Biochemist: This site offers exposed hydrophobic side chains among amides and arginines, so a binder must cover greasy surface while satisfying polar neighbours. The target is an HTH MarR-type domain-containing protein from Comamonadaceae, and the binder is a nanobody.

Target: MPNPDSTVRQLAALEQCLQISASHARIQRVLDEELGTYHGLSYSDFILLTRLLRADNQRLQVSALVPTMGVQASAVVRQLLPLEKTGWLQRDTQPAADGKRYVRLRPAGMGRLNEATQTVQQACAALV

Starting nanobody: QVQLVESGGGLVQAGGSLRLSCAASGRAVGSPIMAWFRQAPGKEREFVAAVVILKGTSYADSVKGRFTISRDNAKNTVFLQMNSLKPEDTAVYYCAATSGAYDISDPSEYDYWGQGTQVTVSS

A model of the two together, with the target as the first chain:
């Protein structure tokens, strides 16, 4: 049997996870709606493109997106496919000299993020 | 049509400060990437600083800690605050803007350029 102090800490940790999950769900619902309505973007796509924008030379290993997106690598790859078709990003077809596969934000993707910036900033200001 | 206009250049003693301004108009308004470049006589145009939507600011190593780029979206203006100026900072300073770039330090990726403003730092 765990001691009472560890049980209290485990229950408090659970409550914090539930609160974070609820906050995330509300933010995702609002931003998915706003981005979808005005820009044809999901919040998940916005997050992925922003991570690329913030990377050195707007370029990342595909594996570096896994922690950011919080999903399995296969799900990241599936998300990248339609985004590549839009011309917003480009995946390497061959591994780089270091043996790793990279993805890079293209100028058209930067433009899409630029169009969405005011919408996201205003929606986020209203949420916090 | 001129879509970027720099101002604030001049003569200053070493150790002094200057503040450059770049006003955007026309198609340069709202560019996601705005930057400052400089060119000394007989040298290639070199990157100084950039501001990028959703990312922030970037600086050339030679100016880091001394120069600060900022942007006022309401006025469509980008500023370069230059402190602790050195004679090596003497150059024509250019404002530039682009809708997208793979390498923000590469002048060939910028669509719009100002005419430049002279900064001269005397010893």
């Amino acid at each position: 049997m765990p001691n009472p102090d560890s049980t209290v800490r485990q229950l408090a940790a659970l409550e914090q996870c539930l609160q974070i999950s609820a906050s995330h769900a509300r933010i995702q619902r609002v931003l998915d709606e706003e981005l979808g309505t005005y820009h044809g973007l999901s919040y998940s796509d916005f997050i992925l493109l922003t991570r690329l924008l913030r990377a050195d030379n707007q370029r990342l290993q595909v594996s570096a997106l896994v922690p950011t997106m919080g999903v399995q690598a296969s799900a990241v790859v599936r998300q990248l496919l339609p985004l590549e078709k839009t011309g917003w990003l480009q995946r390497d077809t061959q591994p780089a000299a270091d043996g790793k596969r990279y993805v890079r934000l293209r100028p058209a993707g930067m433009g899409r993020l630029n169009e969405a910036t005011q919408t996201v900033q205003q929606a986020c200001a209203a949420l916090v | 049509q001129v879509q970027l206009v720099e101002s604030g250049g001049g003569l200053v003693q070493a150790g002094g400060s200057l503040r450059l301004s770049c006003a955007a108009s026309g198609r340069a308004v709202g560019s996601p990437i705005m930057a400052w470049f400089r060119q000394a006589p007989g040298k290639e145009r070199e990157f100084v600083a950039a501001v990028v939507i959703l990312k922030g600011t970037s600086y050339a190593d030679s100016v880091k800690g001394r120069f600060t780029i900022s942007r006022d979206n309401a006025k469509n203006t980008v500023f370069l605050q230059m402190n602790s100026l050195k004679p090596e900072d003497t150059a024509v300073y250019y404002c530039a803007a682009t809708s997208g770039a793979y390498d923000i330090s590469d002048p060939s990726e910028y669509d719009y350029w100002g005419q430049g403003t002279q900064v001269t730092v005397s010893s």

Structural biologist: Every structure and binding outcome here is computed, not measured. Numbering is sequential along each chain, with no antibody scheme. Initially, CDR1 lies against the target's helical Met110 and Asn114, CDR2 reaches from Leu53 and Arg54 across to Leu113 and Thr117, and CDR3 meets Arg104, Arg106 and Pro107. Each design is compared with the parent, the best so far.

Biochemist: How would you characterise the effect of G100I on binding?

Structural biologist: Predicted binding suffers. Gly100 in CDR3 only grazes the target's Pro107 and Met110, and with isoleucine no reliable complex emerges. The loop may need glycine's flexibility or lack room for a side chain.

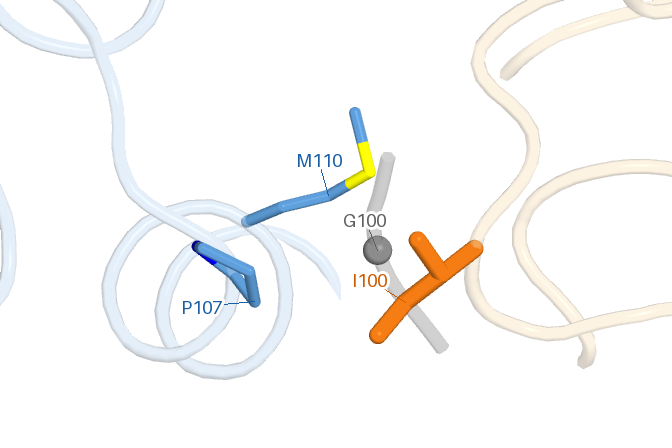
G100I near target Pro107 and Met110, with the old side chain gray, the new one orange and target residues blue. These views use one predicted model apiece and draw its polar contacts as dashes; a bond that most other predictions lack is treated as absent in the text.

Biochemist: What does L54F do to affinity?

Structural biologist: It lowers predicted affinity. Leu54 in CDR2 nestles against the target's Phe46, Leu113 and Thr117, while its backbone hydrogen-bonds to Arg54. The variant cannot be placed with confidence. Phenylalanine is hydrophobic too, so I suspect its rigid ring is the wrong shape.

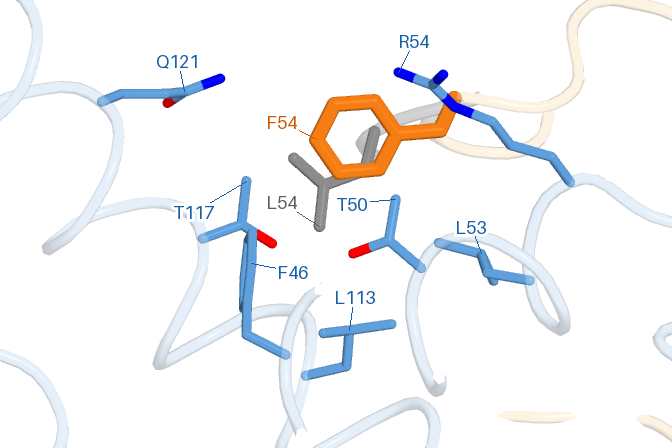
L54F with target Phe46, Arg54, Leu113 and Thr117.

Biochemist: Were the binder to carry K55P, how would it fare?

Structural biologist: Worse than the parent, by prediction. Lys55 in CDR2 lies along the target's Leu53 and Arg54, whereas proline leaves the binding mode uncertain. Losing the long side chain and constraining the backbone could both contribute.

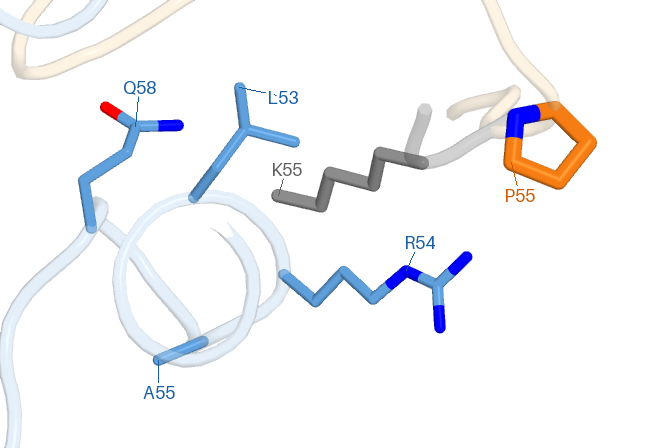
K55P overlaid on the parent's pose, beside target Leu53 and Arg54.

Biochemist: Is binding preserved with S99Y?

Structural biologist: No, it is predicted to fall. Ser99 in CDR3 skims the target's Pro107, Met110 and Gly111. Tyrosine yields no dependable arrangement, perhaps because a broad ring is hard to accommodate so near the helix.

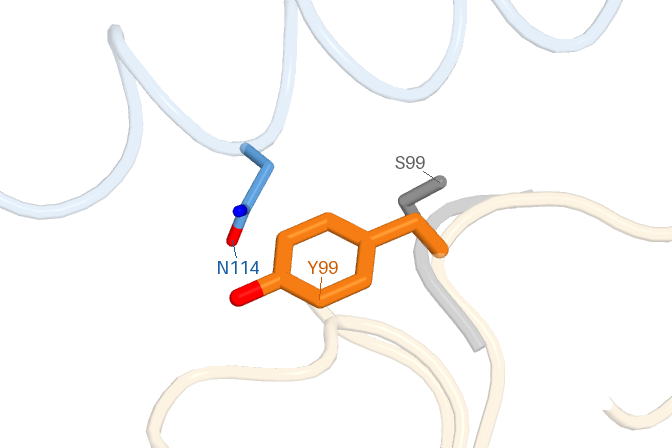
S99Y with target Asn114.

Biochemist: Tell me what P32A does to the interaction.

Structural biologist: It tightens the modelled interaction, and this design becomes the parent. Like proline, Ala32 in CDR1 rests against the target's Met110 and Asn114. Elsewhere, the binder's Lys55 gains a hydrogen bond to the backbone of target Leu53. Removing the ring may let the nanobody settle more comfortably.

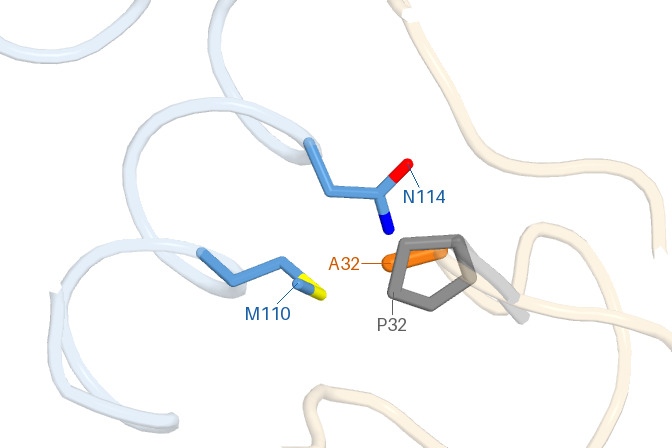
P32A against target Met110 and Asn114.

Biochemist: How would you characterise A32R?

Structural biologist: Very unfavourable in the prediction. Alanine's fit against the target's Met110 and Asn114 gives way to an unresolved complex. A long, charged side chain probably has nowhere to go here, so alanine stays.

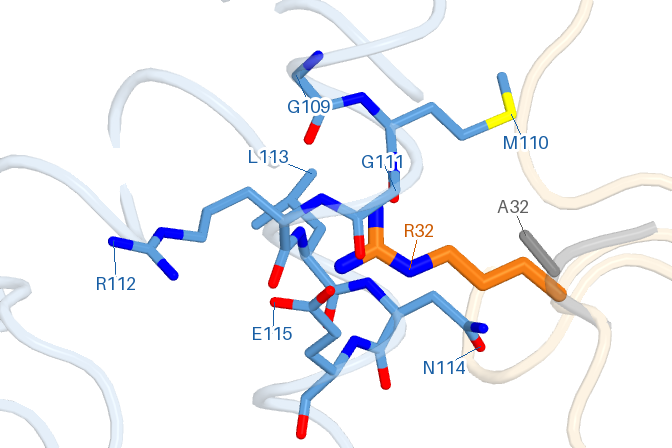
A32R overlaid on the parent's pose, near target Met110, Leu113 and Asn114.

Biochemist: What does I53S do to affinity?

Structural biologist: Predicted affinity drops sharply. Ile53 in CDR2 covers the target's Leu113 and Asn114, and the serine variant finds no convincing position. A small hydroxyl-bearing side chain is presumably a poor cover for this partly greasy helix face.

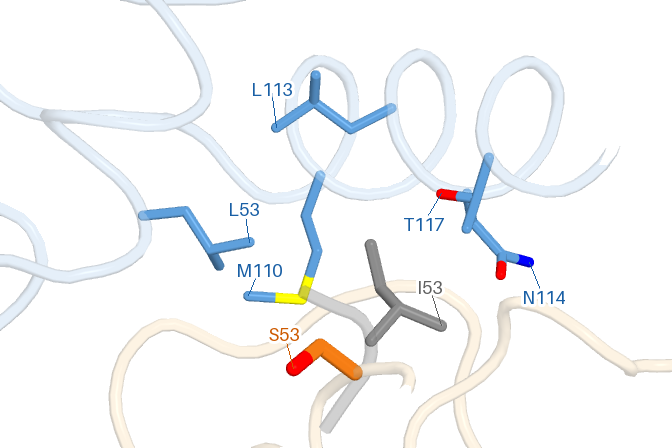
I53S overlaid on the parent's pose, near target Leu113, Asn114 and Thr117.

Biochemist: How would a binder carrying I33V fare?

Structural biologist: Likely better than the parent, so we carry it forward. Val33 in CDR1 keeps isoleucine's contact with the target's Met110. The gains are in CDR3, where the Ala101 backbone now hydrogen-bonds to target Gln58, and Tyr102 to target Gln90. Trimming one carbon may let the neighbouring loop seat better.

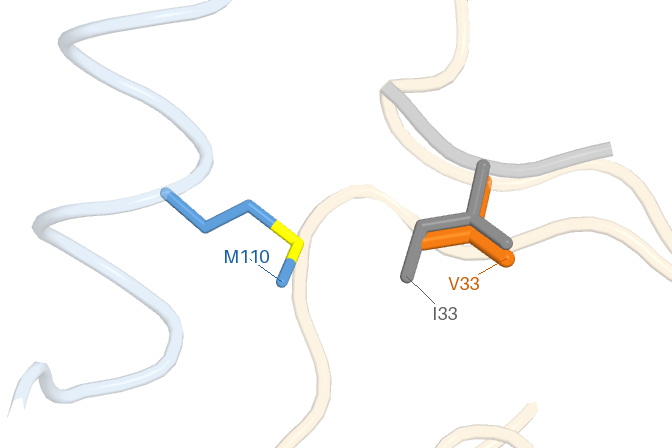
I33V beside target Met110.

Biochemist: Does binding survive L54D?

Structural biologist: It is predicted to be greatly reduced. The binder's leucine now touches the target's Leu53 as well as Phe46, Leu113 and Thr117. Aspartate gives no trustworthy complex, plausibly because burying a carboxylate there is costly. Taken with phenylalanine, this suggests that both shape and hydrophobicity matter.

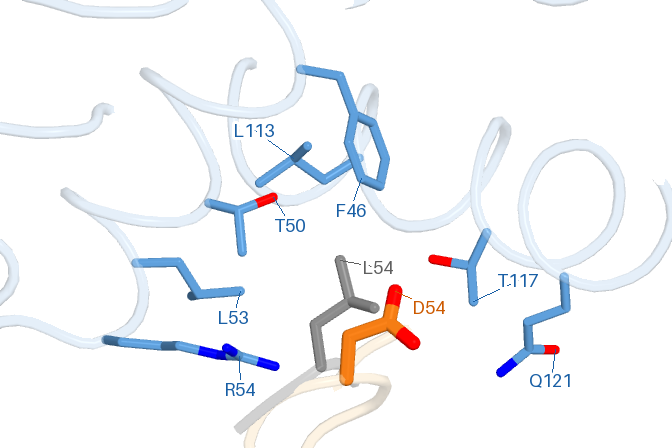
L54D overlaid on the parent's pose, among target Phe46, Leu53, Leu113 and Thr117.

Biochemist: And what does G100E do to the interaction?

Structural biologist: It loosens it considerably in the model. Glycine's glancing contact with the target's Pro107 and Met110 is replaced by no clear docking at all. Since a greasy and a charged replacement both fail, space or backbone geometry seems the likelier constraint.

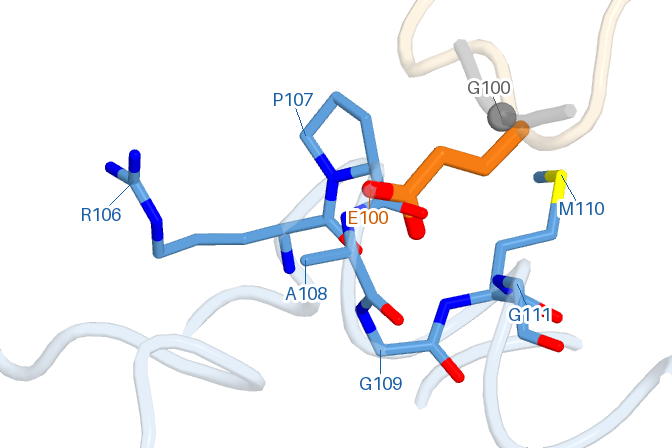
G100E overlaid on the parent's pose, near target Pro107 and Met110.

Biochemist: What is your reading of S99R?

Structural biologist: Predicted binding is about unaltered, and the parent stays. In this parent, Ser99 makes a backbone-to-backbone hydrogen bond with the target's Gly111. Arginine instead leans on Gly111 and forms a salt bridge with target Glu115, while the binder's Tyr102 loses its bond to Gln90. Gains and losses appear to cancel.

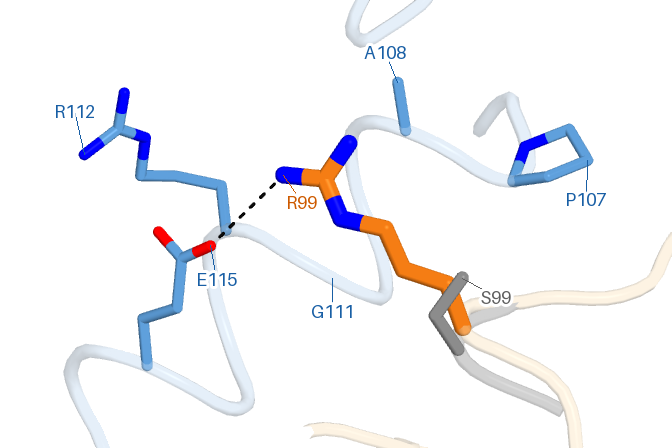
S99R with target Gly111 and Glu115.

Biochemist: How does A101P affect affinity?

Structural biologist: It lowers computed affinity severely. The Ala101 backbone hydrogen-bonds to the target's Gln58, but proline, which has no amide hydrogen, merely brushes Gln58 and Met110. The binder's Lys55 also loses its bond to target Leu53, and Tyr102 loses its Gln90 bond and its packing against Arg106. The ring seems to disturb the fit well beyond its own position.

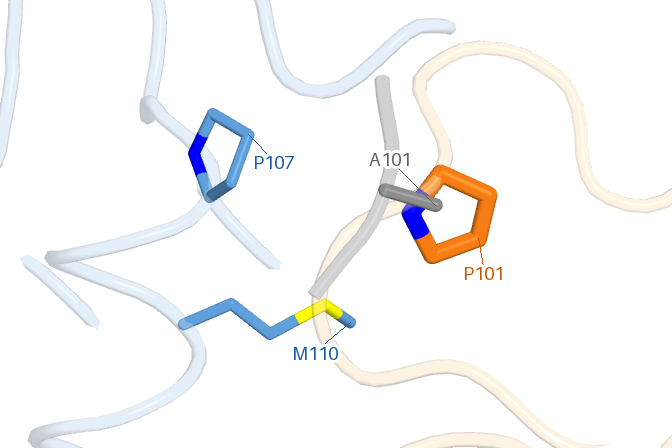
A101P near target Pro107 and Met110.

Biochemist: Were the binder to carry Y102H, how would it compare?

Structural biologist: The prediction is far worse than the parent. Tyr102 lies against the target's Arg104, Arg106 and Pro107, and hydrogen-bonds to Gln90 and Arg106. Histidine retains only the Pro107 contact. Its shorter ring apparently offers the arginines neither tyrosine's reach nor a complementary charge.

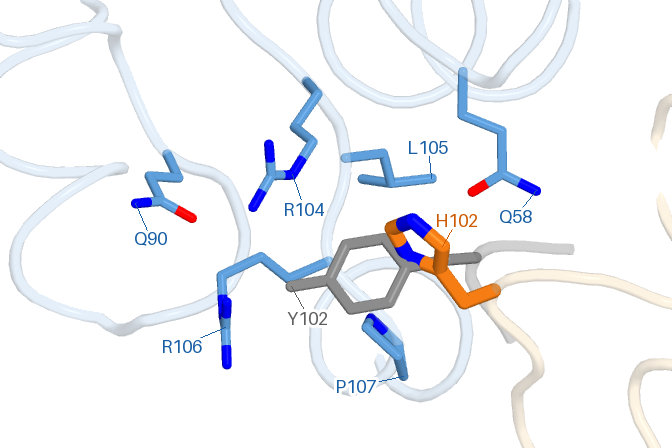
Y102H with target Gln90, Arg104, Arg106 and Pro107.

Biochemist: Is binding preserved with Y102D?

Structural biologist: Yes, essentially preserved in the prediction, though the parent keeps tyrosine. Aspartate gives up the target's Gln90 and Arg104, but still touches Pro107 and makes a salt bridge with Arg106. Charge pairing seems to compensate, so an aromatic ring is not essential.

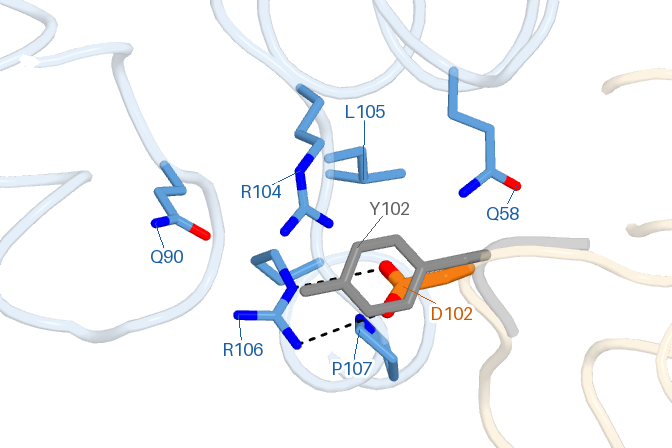
Y102D with target Arg104, Arg106 and Pro107.

Biochemist: Tell me what I53V does to the interaction.

Structural biologist: It is predicted to tighten it, giving us a new parent. Isoleucine contacts the target's Leu113 and Asn114, whereas valine sits against Asn114 and Thr117. Unlike serine, it remains branched and nonpolar, and its shorter reach may suit the helix better.

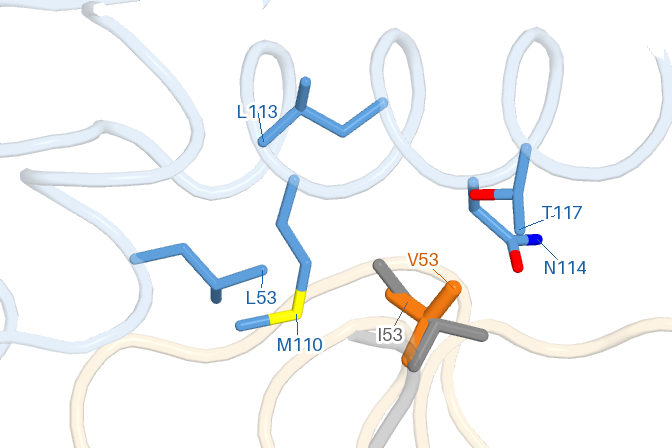
I53V with target Leu113, Asn114 and Thr117.

Biochemist: How would you characterise S99I?

Structural biologist: Predicted binding suffers badly. Serine here only skirts the target's Pro107, Met110 and Gly111, while isoleucine presses on Gly111. Those contacts alone don't explain the loss. Perhaps isoleucine and tyrosine both put bulk close to the backbone, whereas flexible arginine can reach away to a partner.

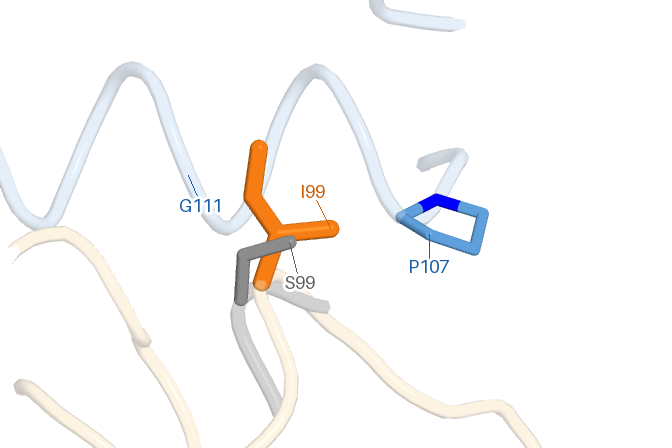
S99I beside target Pro107 and Gly111.

Biochemist: What does S31D do to affinity?

Structural biologist: Expected affinity falls steeply. Ser31 in CDR1 has only a marginal contact with the target's Asn114, yet the aspartate variant has no well-defined bound position. So light a contact doesn't account for that, although the charge might be unwelcome or might reshape the loop.

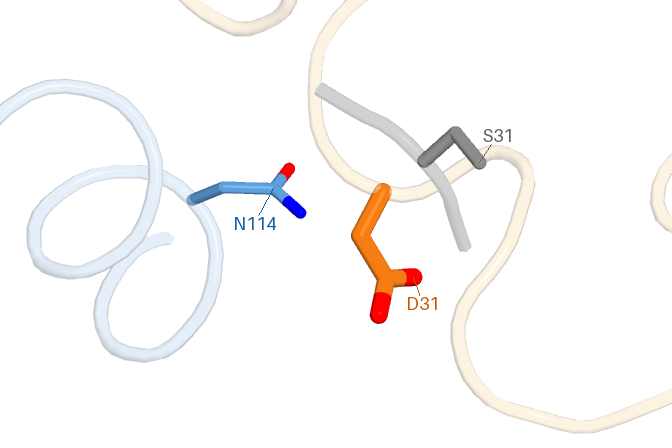
S31D overlaid on the parent's pose, near target Asn114.

Biochemist: How would the binder fare with G30N?

Structural biologist: Likely on par with the parent, which we keep. Gly30 in CDR1 hydrogen-bonds through its backbone to the target's Asn114, and asparagine does the same. The new side chain appears to add nothing and obstruct nothing.

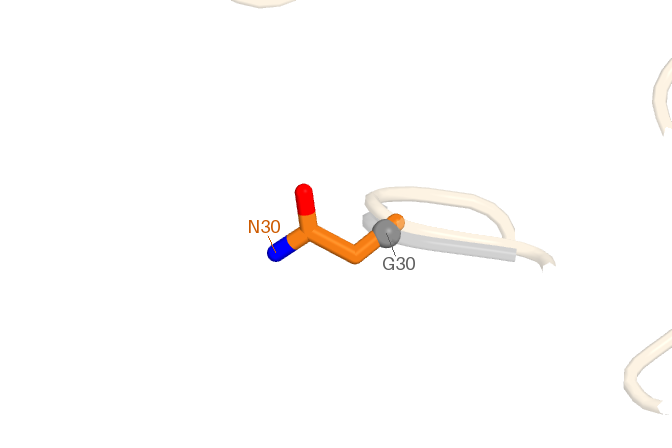
G30N, with no target residue close enough to be drawn.

Biochemist: Which design comes out best overall?

Structural biologist: The one carrying P32A+I33V+I53V. It is predicted to bind far better than the starting nanobody, although its modelled interface is only moderately confident.

Final nanobody: QVQLVESGGGLVQAGGSLRLSCAASGRAVGSAVMAWFRQAPGKEREFVAAVVVLKGTSYADSVKGRFTISRDNAKNTVFLQMNSLKPEDTAVYYCAATSGAYDISDPSEYDYWGQGTQVTVSS

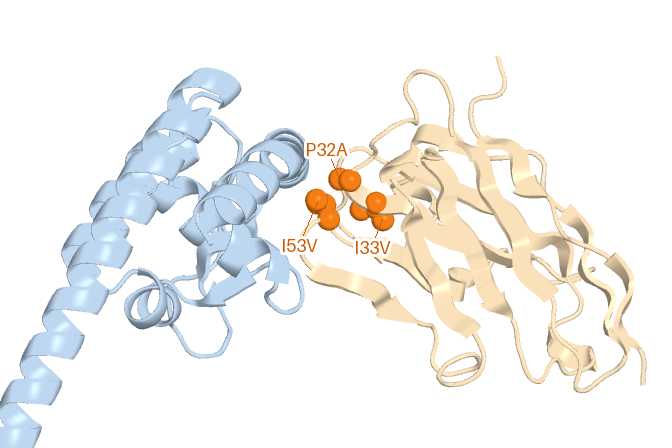
The final complex, with the target pale blue, the binder pale orange and side chains that differ from the start as orange spheres.

Biochemist: So what does this target want from a binder?

Structural biologist: The predictions favor compact nonpolar side chains against the helix carrying its Met110, Asn114 and Thr117: alanine at binder position 32 and valine at 33 and 53. Each retained substitution makes a side chain smaller while keeping it nonpolar. Binder Leu54 suits the patch formed by target Phe46, Leu53, Leu113 and Thr117, with Lys55 bonding to the target's backbone alongside.

In CDR3, position 102 should engage target Arg106, through either tyrosine's packing and hydrogen bonding or aspartate's charge. Backbone hydrogen bonds from binder positions 30, 54 and 101 reach target Asn114, Arg54 and Gln58 respectively. Position 30 accepts glycine or asparagine, and 99 serine or arginine.

The predictions argue against proline at binder positions 55 and 101, arginine at 32, serine at 53, phenylalanine or aspartate at 54, tyrosine or isoleucine at 99, and histidine at 102. They also favor leaving the binder's Ser31 and Gly100 alone, since a residue that makes little contact does not necessarily have room for change.